# Editing a nanobody against a Meloidogyne CUB domain-containing protein

The target is a CUB domain-containing protein from Meloidogyne: MKHALEYLTITGTSSEQNELTGTIGNDDFTSREFSSCHWHLQAPQGKLIELEVVRLGSQTSCHEACFYGNVEFKLRADFTRTGIRMCCQSDIPPTGLKLLSETNLVVLSLYTRKGTQTFTLRHRYI

The starting nanobody, numbered sequentially along its chain, is: EVQLVESGGGVVQPGGSLRLSCVASRITDSIYFMAWYRQTPGNQRDWLATILRRGDTYYADSVKGRFTVSRDNAKNTVYLQMNSLRPEDTALYYCRDMDHMYWGQGTLVTVSS

Predicted starting complex, target first:
Amino acid sequence: MKHALEYLTITGTSSEQNELTGTIGNDDFTSREFSSCHWHLQAPQGKLIELEVVRLGSQTSCHEACFYGNVEFKLRADFTRTGIRMCCQSDIPPTGLKLLSETNLVVLSLYTRKGTQTFTLRHRYI
Amino acid sequence: EVQLVESGGGVVQPGGSLRLSCVASRITDSIYFMAWYRQTPGNQRDWLATILRRGDTYYADSVKGRFTVSRDNAKNTVYLQMNSLRPEDTALYYCRDMDHMYWGQGTLVTVSS
């Protein structure tokens, strides 16, 4: 499984949050090319998406340059730009990290070429 | 390609203050996610503070209340105001661009009597 694509409608409001967990790879996985999975998160027109990043990565995926994999958040209106990329739990504050999109659409991507890459986040629109 | 330059390090007595700057160049828009780290010899880099483009801030417990991160998006500059400095704060301080995972070259802070 080299690429996968998911669509998710964001239904939570300012007083309600939903949780999304993504995982790619496994302990024995190794490849020269990245495997990937993508989520297109969509809120109602005119709304923005807030993501609260709770957990990232595994010990195997954590690397200074994210050589083995990462989670990428495309929050800007221009999706041709590189998104924010993280691969280590130490890349987020212990209290969590809240990210806000520029539009009602976020593209979230999970990449690995060695081991497991994972995330847990909460999402809502505002 | 983004280039990050830290400055403002130096020698200061315990209890003193310093303000570090991190200037980003060769960018077309504000960097979304900037962070400060520090490193002592033989150790991994420790996360200190994060600031997002919209101004939200996060701090490590070891520096909360003493350090303040801020930014000037017009100048593509992020600052670290360090107050009530202790000898344990002696380290090489780095800024990091999480949009493209670039590091600056670091600026040295020495806190000693």

Every structure here, and every gain, loss or tie, is computed rather than measured.

## Mutant 1: Tyr58→Arg

Tyr58→Arg probably impairs binding severely. In the starting design, Tyr58 of CDR2 rests against the target's Pro93 and Leu97 and hydrogen-bonds to the backbone of its Lys98. The mutant cannot be placed reliably on the target, so its contacts are unknown, but a flexible, charged arginine seems ill suited to this nonpolar patch. The starting design remains the incumbent, the best so far and the basis for the next edit.

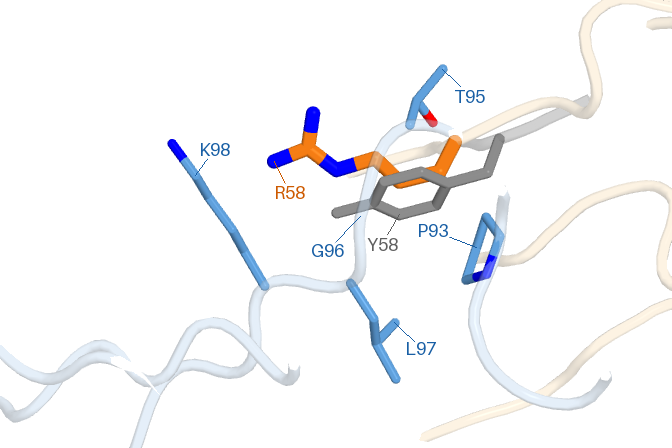
Tyr58→Arg is shown near target Pro93, Leu97 and Lys98, with the old side chain gray, the new one orange and target residues blue. These views use one predicted model apiece and draw its polar contacts as dashes; the discussion ignores those that don't recur across predictions.

## Mutant 2: Met98→Phe

For this binder, Met98→Phe is predicted to help binding greatly. Met98, in CDR3, lies against target Asp91. Phenylalanine keeps that contact, reaches target Met86 and forms a backbone-to-backbone hydrogen bond with target Arg85. The binder's Tyr37, Asp99 and Trp103 also gain hydrogen bonds to the target, suggesting that the rigid ring seats the whole region better. This mutant becomes the incumbent.

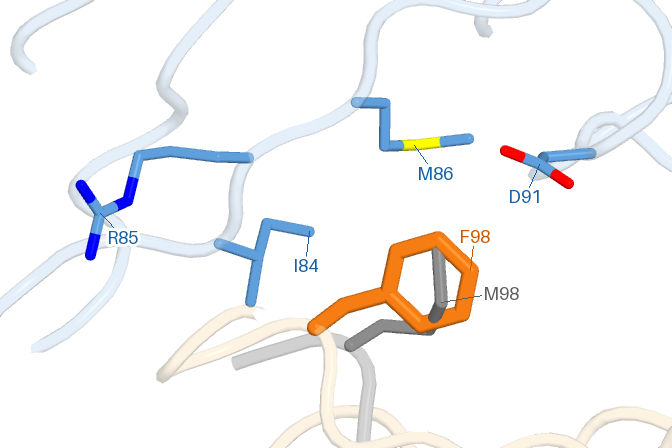
Met98→Phe is shown beside target Arg85, Met86 and Asp91.

## Mutant 3: Phe98→Leu

The Phe98→Leu variant is one to drop, as it is predicted to bind far worse. It removes the ring that meets target Met86 and Asp91, and no dependable model of the complex emerges. Leucine is also hydrophobic, so the size and flat shape of phenylalanine probably matter.

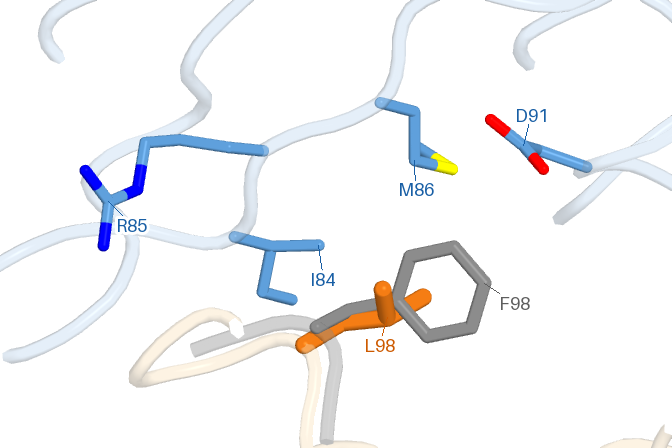
Phe98→Leu is shown beside target Arg85, Met86 and Asp91.

## Mutant 4: Tyr58→Phe

Scoring Tyr58→Phe suggests poorer binding to the target. The ring still lies against target Pro93 and Leu97, but the hydrogen bond to the target's Lys98 backbone disappears. Since the side chains differ only by a hydroxyl, that bond is the likely cause. Tyr58 stays.

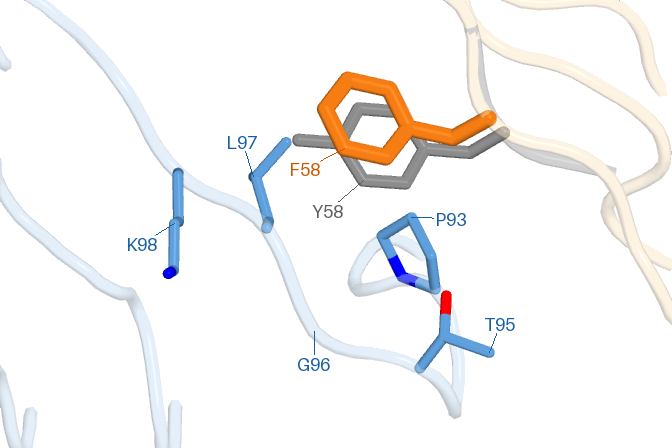
Tyr58→Phe appears with target Pro93, Leu97 and Lys98.

## Mutant 5: Tyr32→Arg

Under Tyr32→Arg, predicted affinity for the target goes down. Tyr32, in CDR1, contacts the target's Leu75 and Ile84 and hydrogen-bonds to its Leu100 backbone. Arginine gives these up and sits against target Arg76 and near Arg81, where like charges probably repel. The binder's Ser30 and Asp99 also lose backbone hydrogen bonds. The incumbent stands.

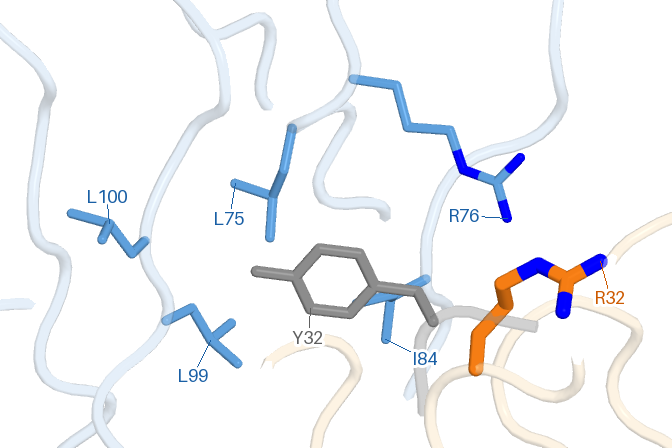
Tyr32→Arg appears with target Leu75, Arg76, Ile84 and Leu100.

## Mutant 6: Phe33→Thr

Phe33→Thr probably makes no real difference to binding. Phe33, in CDR1, nestles among target Ile84, Met86 and Leu97, whereas threonine only grazes the first two. The binder's Tyr37 also loses its hydrogen bond to target Asp91. The contacts do not explain why these losses cost so little. The edit is not carried forward.

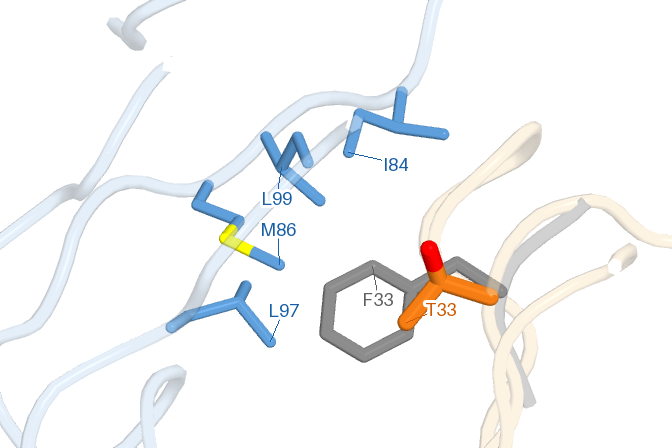
Phe33→Thr is drawn among target Ile84, Met86 and Leu97.

## Mutant 7: His100→Gly

For this binder, His100→Gly is predicted to be binding-neutral. His100, in CDR3, only brushes target Arg85. Glycine makes a backbone hydrogen bond to that arginine, but the binder's Asp99 loses its own, and its Arg96 loses a bond to the target's Glu64 backbone. Gains and losses may cancel, and His100 stays.

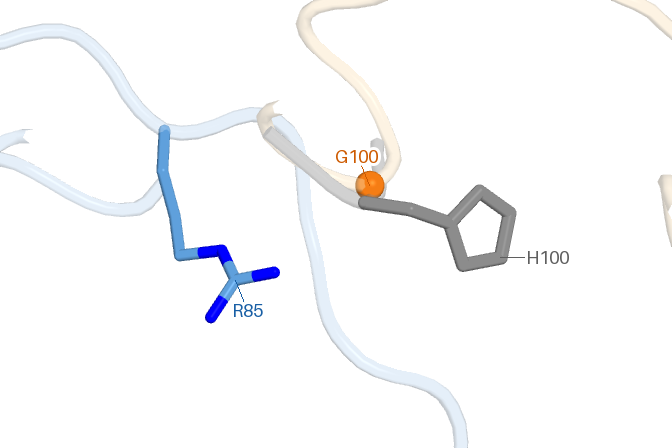
His100→Gly is drawn next to target Arg85.

## Mutant 8: Arg53→Leu

The Arg53→Leu variant is a keeper, expected to bind the target better. Arg53, in CDR2, forms a salt bridge with target Glu102 but also lies close to the positive charge of target Arg76. Leucine hardly reaches either, and the binder's Asp99 loses its salt bridge to that arginine. Relief from repulsion plausibly outweighs the lost bridges. This is the new incumbent.

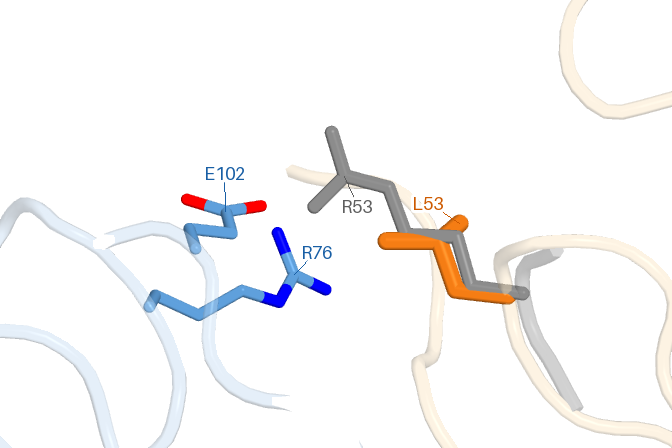
Arg53→Leu is shown with target Arg76 and Glu102.

## Mutant 9: Asp29→Gln and Tyr32→Met

Scoring Asp29→Gln with Tyr32→Met suggests poorer binding. In CDR1, glutamine trades the salt bridge to target Arg81 for a hydrogen bond. Methionine preserves the tyrosine's packing against target Leu75, Arg76 and Ile84 but loses the bond to the target's Leu100 backbone. Either loss could be responsible, and neither edit is kept.

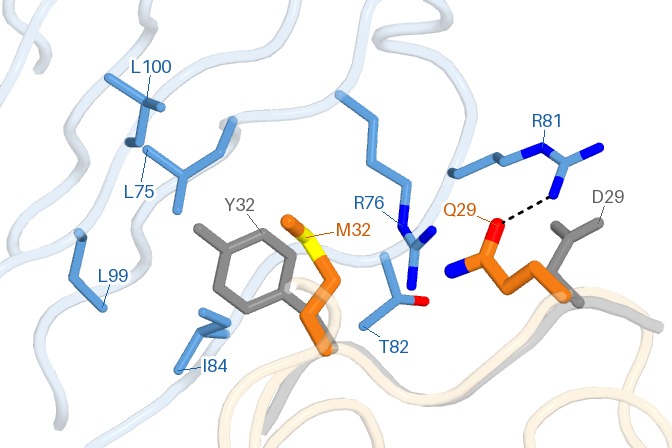
Asp29→Gln and Tyr32→Met appear with target Leu75, Arg76, Arg81, Ile84 and Leu100.

## Mutant 10: Arg96→Ile

Under Arg96→Ile, computed affinity holds steady. Arg96, in CDR3, forms a salt bridge with target Asp91 and bonds to the target's Glu64 backbone, while isoleucine makes no lasting contact. The binder's framework Arg45 switches its salt bridge from Glu64 to Asp91, which may compensate. The incumbent keeps Arg96.

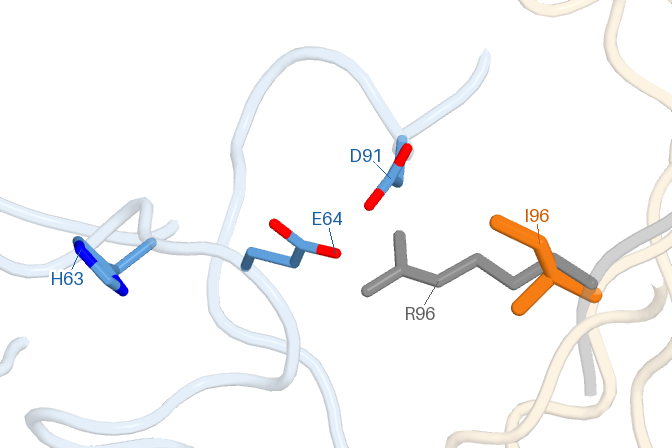
Arg96→Ile is drawn near target His63, Glu64 and Asp91.

## Mutant 11: Ser30→Thr

Ser30→Thr is expected to make little difference to binding. Serine and threonine both hydrogen-bond to target Arg76 through the backbone of this CDR1 position, so an added methyl group presumably matters little. The binder's Asp99 regains its salt bridge to that arginine without evident benefit. The edit is set aside.

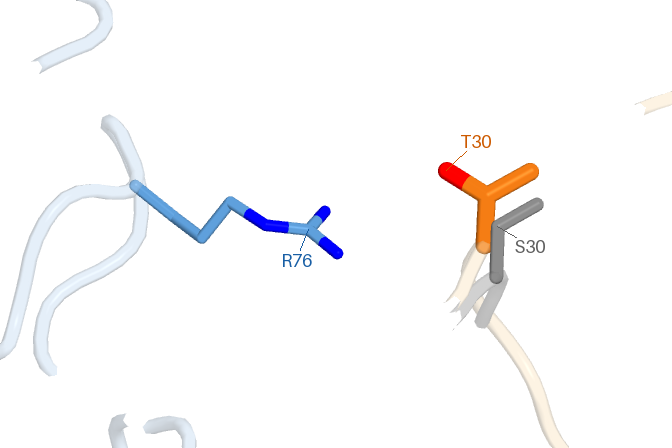
Ser30→Thr is shown next to target Arg76.

## Mutant 12: Asp29→Ile and Asp99→Tyr

For this binder, Asp29→Ile with Asp99→Tyr is predicted to hinder binding badly. Isoleucine loses the salt bridge to target Arg81 and finds no stable partner. In CDR3, tyrosine keeps the backbone bond to target Arg85 and adds packing against target Thr82, Gly83 and Ile84. Meanwhile, the binder's Ser30 loses its hydrogen bond and its Tyr32 leaves target Leu75 and Ile84. CDR1 appears to be dislodged, though either edit could be the cause. Both are discarded.

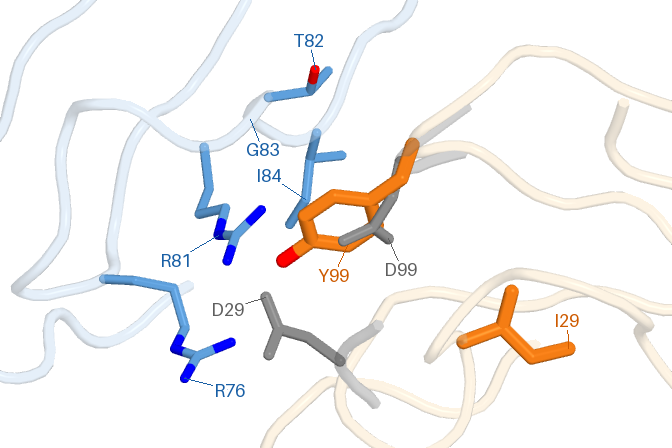
Asp29→Ile and Asp99→Tyr appear with target Arg76, Arg81, Thr82, Gly83 and Ile84.

## Mutant 13: Tyr32→Val

The Tyr32→Val variant is dropped, with weaker modelled binding than the incumbent. Valine still touches target Arg76 but loses the target's Leu75, Ile84 and Leu100. It is probably too short to span this patch, and it has no hydroxyl to offer the backbone.

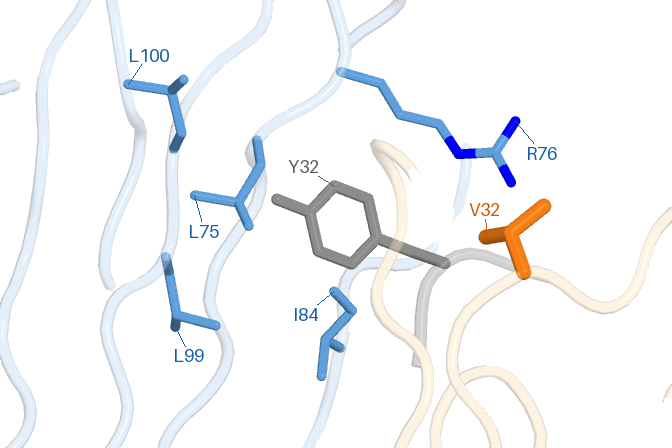
Tyr32→Val is drawn among target Leu75, Arg76, Ile84 and Leu100.

## Mutant 14: Leu52→Asn and Phe98→Leu

Scoring Leu52→Asn with Phe98→Leu suggests much poorer binding. In the incumbent, Leu52 of CDR2 contacts target Leu97 and Leu99, and Phe98 meets target Arg85, Met86 and Asp91. The mutant has no trustworthy placement to compare. Phe98→Leu was already very costly alone, so this result says little about putting polar asparagine against the target's leucines. Neither edit is kept.

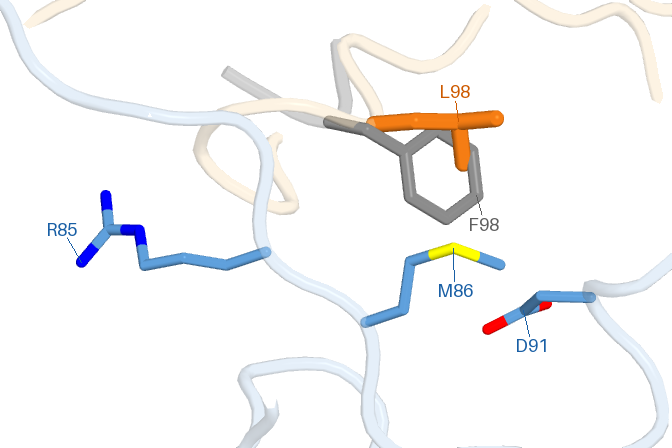
Phe98→Leu is shown near target Arg85, Met86 and Asp91, with the mutant laid onto the earlier design's pose.

## Mutant 15: Tyr58→Phe

Under Tyr58→Phe, now made in the incumbent carrying Leu53, predicted affinity goes down sharply. The bond to the target's Lys98 backbone vanishes again. This time the ring also loses target Pro93, keeping only Leu97, and the binder's Tyr37 loses its bond to target Asp91. These extra losses may explain the larger penalty. Tyr58 is retained.

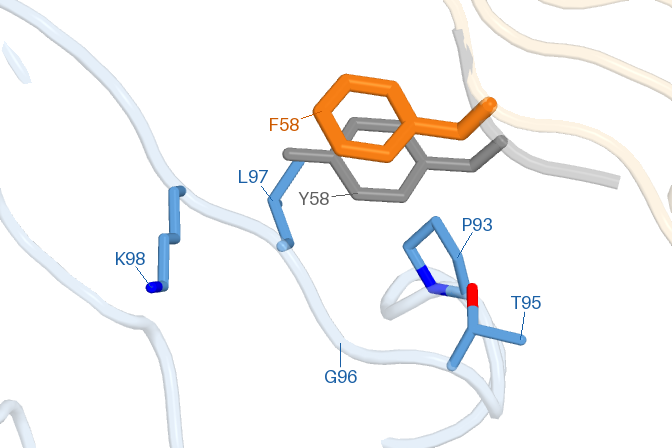
Tyr58→Phe is shown beside target Pro93, Leu97 and Lys98.

## Mutant 16: Ser30→Asp and Phe33→Leu

Ser30→Asp with Phe33→Leu is predicted to improve binding. Aspartate gives up the backbone bond to target Arg76 and only skims that residue and target Arg81, though its negative charge may suit their surroundings. Leucine keeps the phenylalanine's contacts with target Ile84, Met86 and Leu97. The contacts show no clear gain, and neither edit can be credited alone. Both are carried forward.

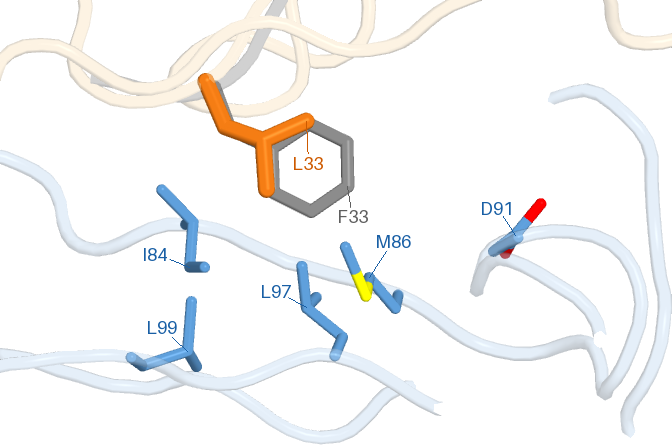
Phe33→Leu is drawn among target Ile84, Met86 and Leu97.

## The resulting design

The best design overall carries Ser30→Asp, Phe33→Leu, Arg53→Leu and Met98→Phe. It is predicted to bind far better than the starting nanobody, and its interface is modelled with confidence.

Its sequence is: EVQLVESGGGVVQPGGSLRLSCVASRITDDIYLMAWYRQTPGNQRDWLATILLRGDTYYADSVKGRFTVSRDNAKNTVYLQMNSLRPEDTALYYCRDFDHMYWGQGTLVTVSS

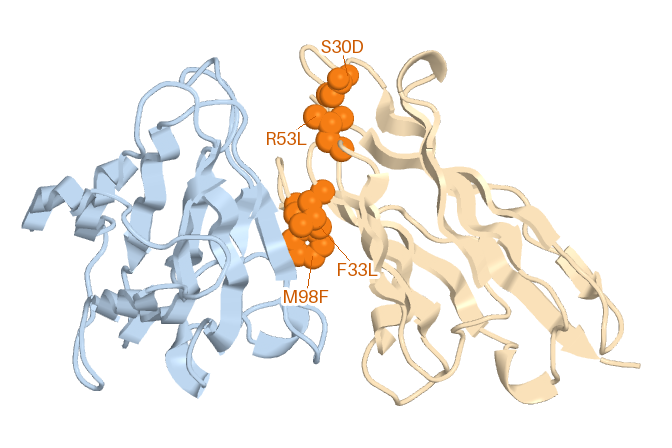
The whole final complex is shown with the target pale blue, the binder pale orange and the side chains that differ from the start as orange spheres.

## What this target wants from a binder

The predictions favor aromatic side chains at binder positions 98, 58 and 32. Phenylalanine at 98, against target Met86 and Asp91, does far better than methionine or leucine. Tyrosines at 58 and 32 combine nonpolar packing with hydrogen bonds to the target backbone at Lys98 and Leu100, and every mutant that replaces either fares worse.

Near the target's Arg76 and Arg81, the predictions favor acidic or uncharged binder residues. Leucine beats arginine at 53, and the best design has aspartates at 29, 30 and 99, although the evidence for these comes only from paired edits. Binder position 33 is more forgiving: leucine covers the hydrophobic patch in the best design, yet threonine is tolerated. Positions 96 and 100 also accept the replacements tried.

The changes to avoid, by these predictions, are shrinking Phe98, removing the hydroxyl of Tyr58, replacing Tyr32 and placing positive charge beside the target's Arg76.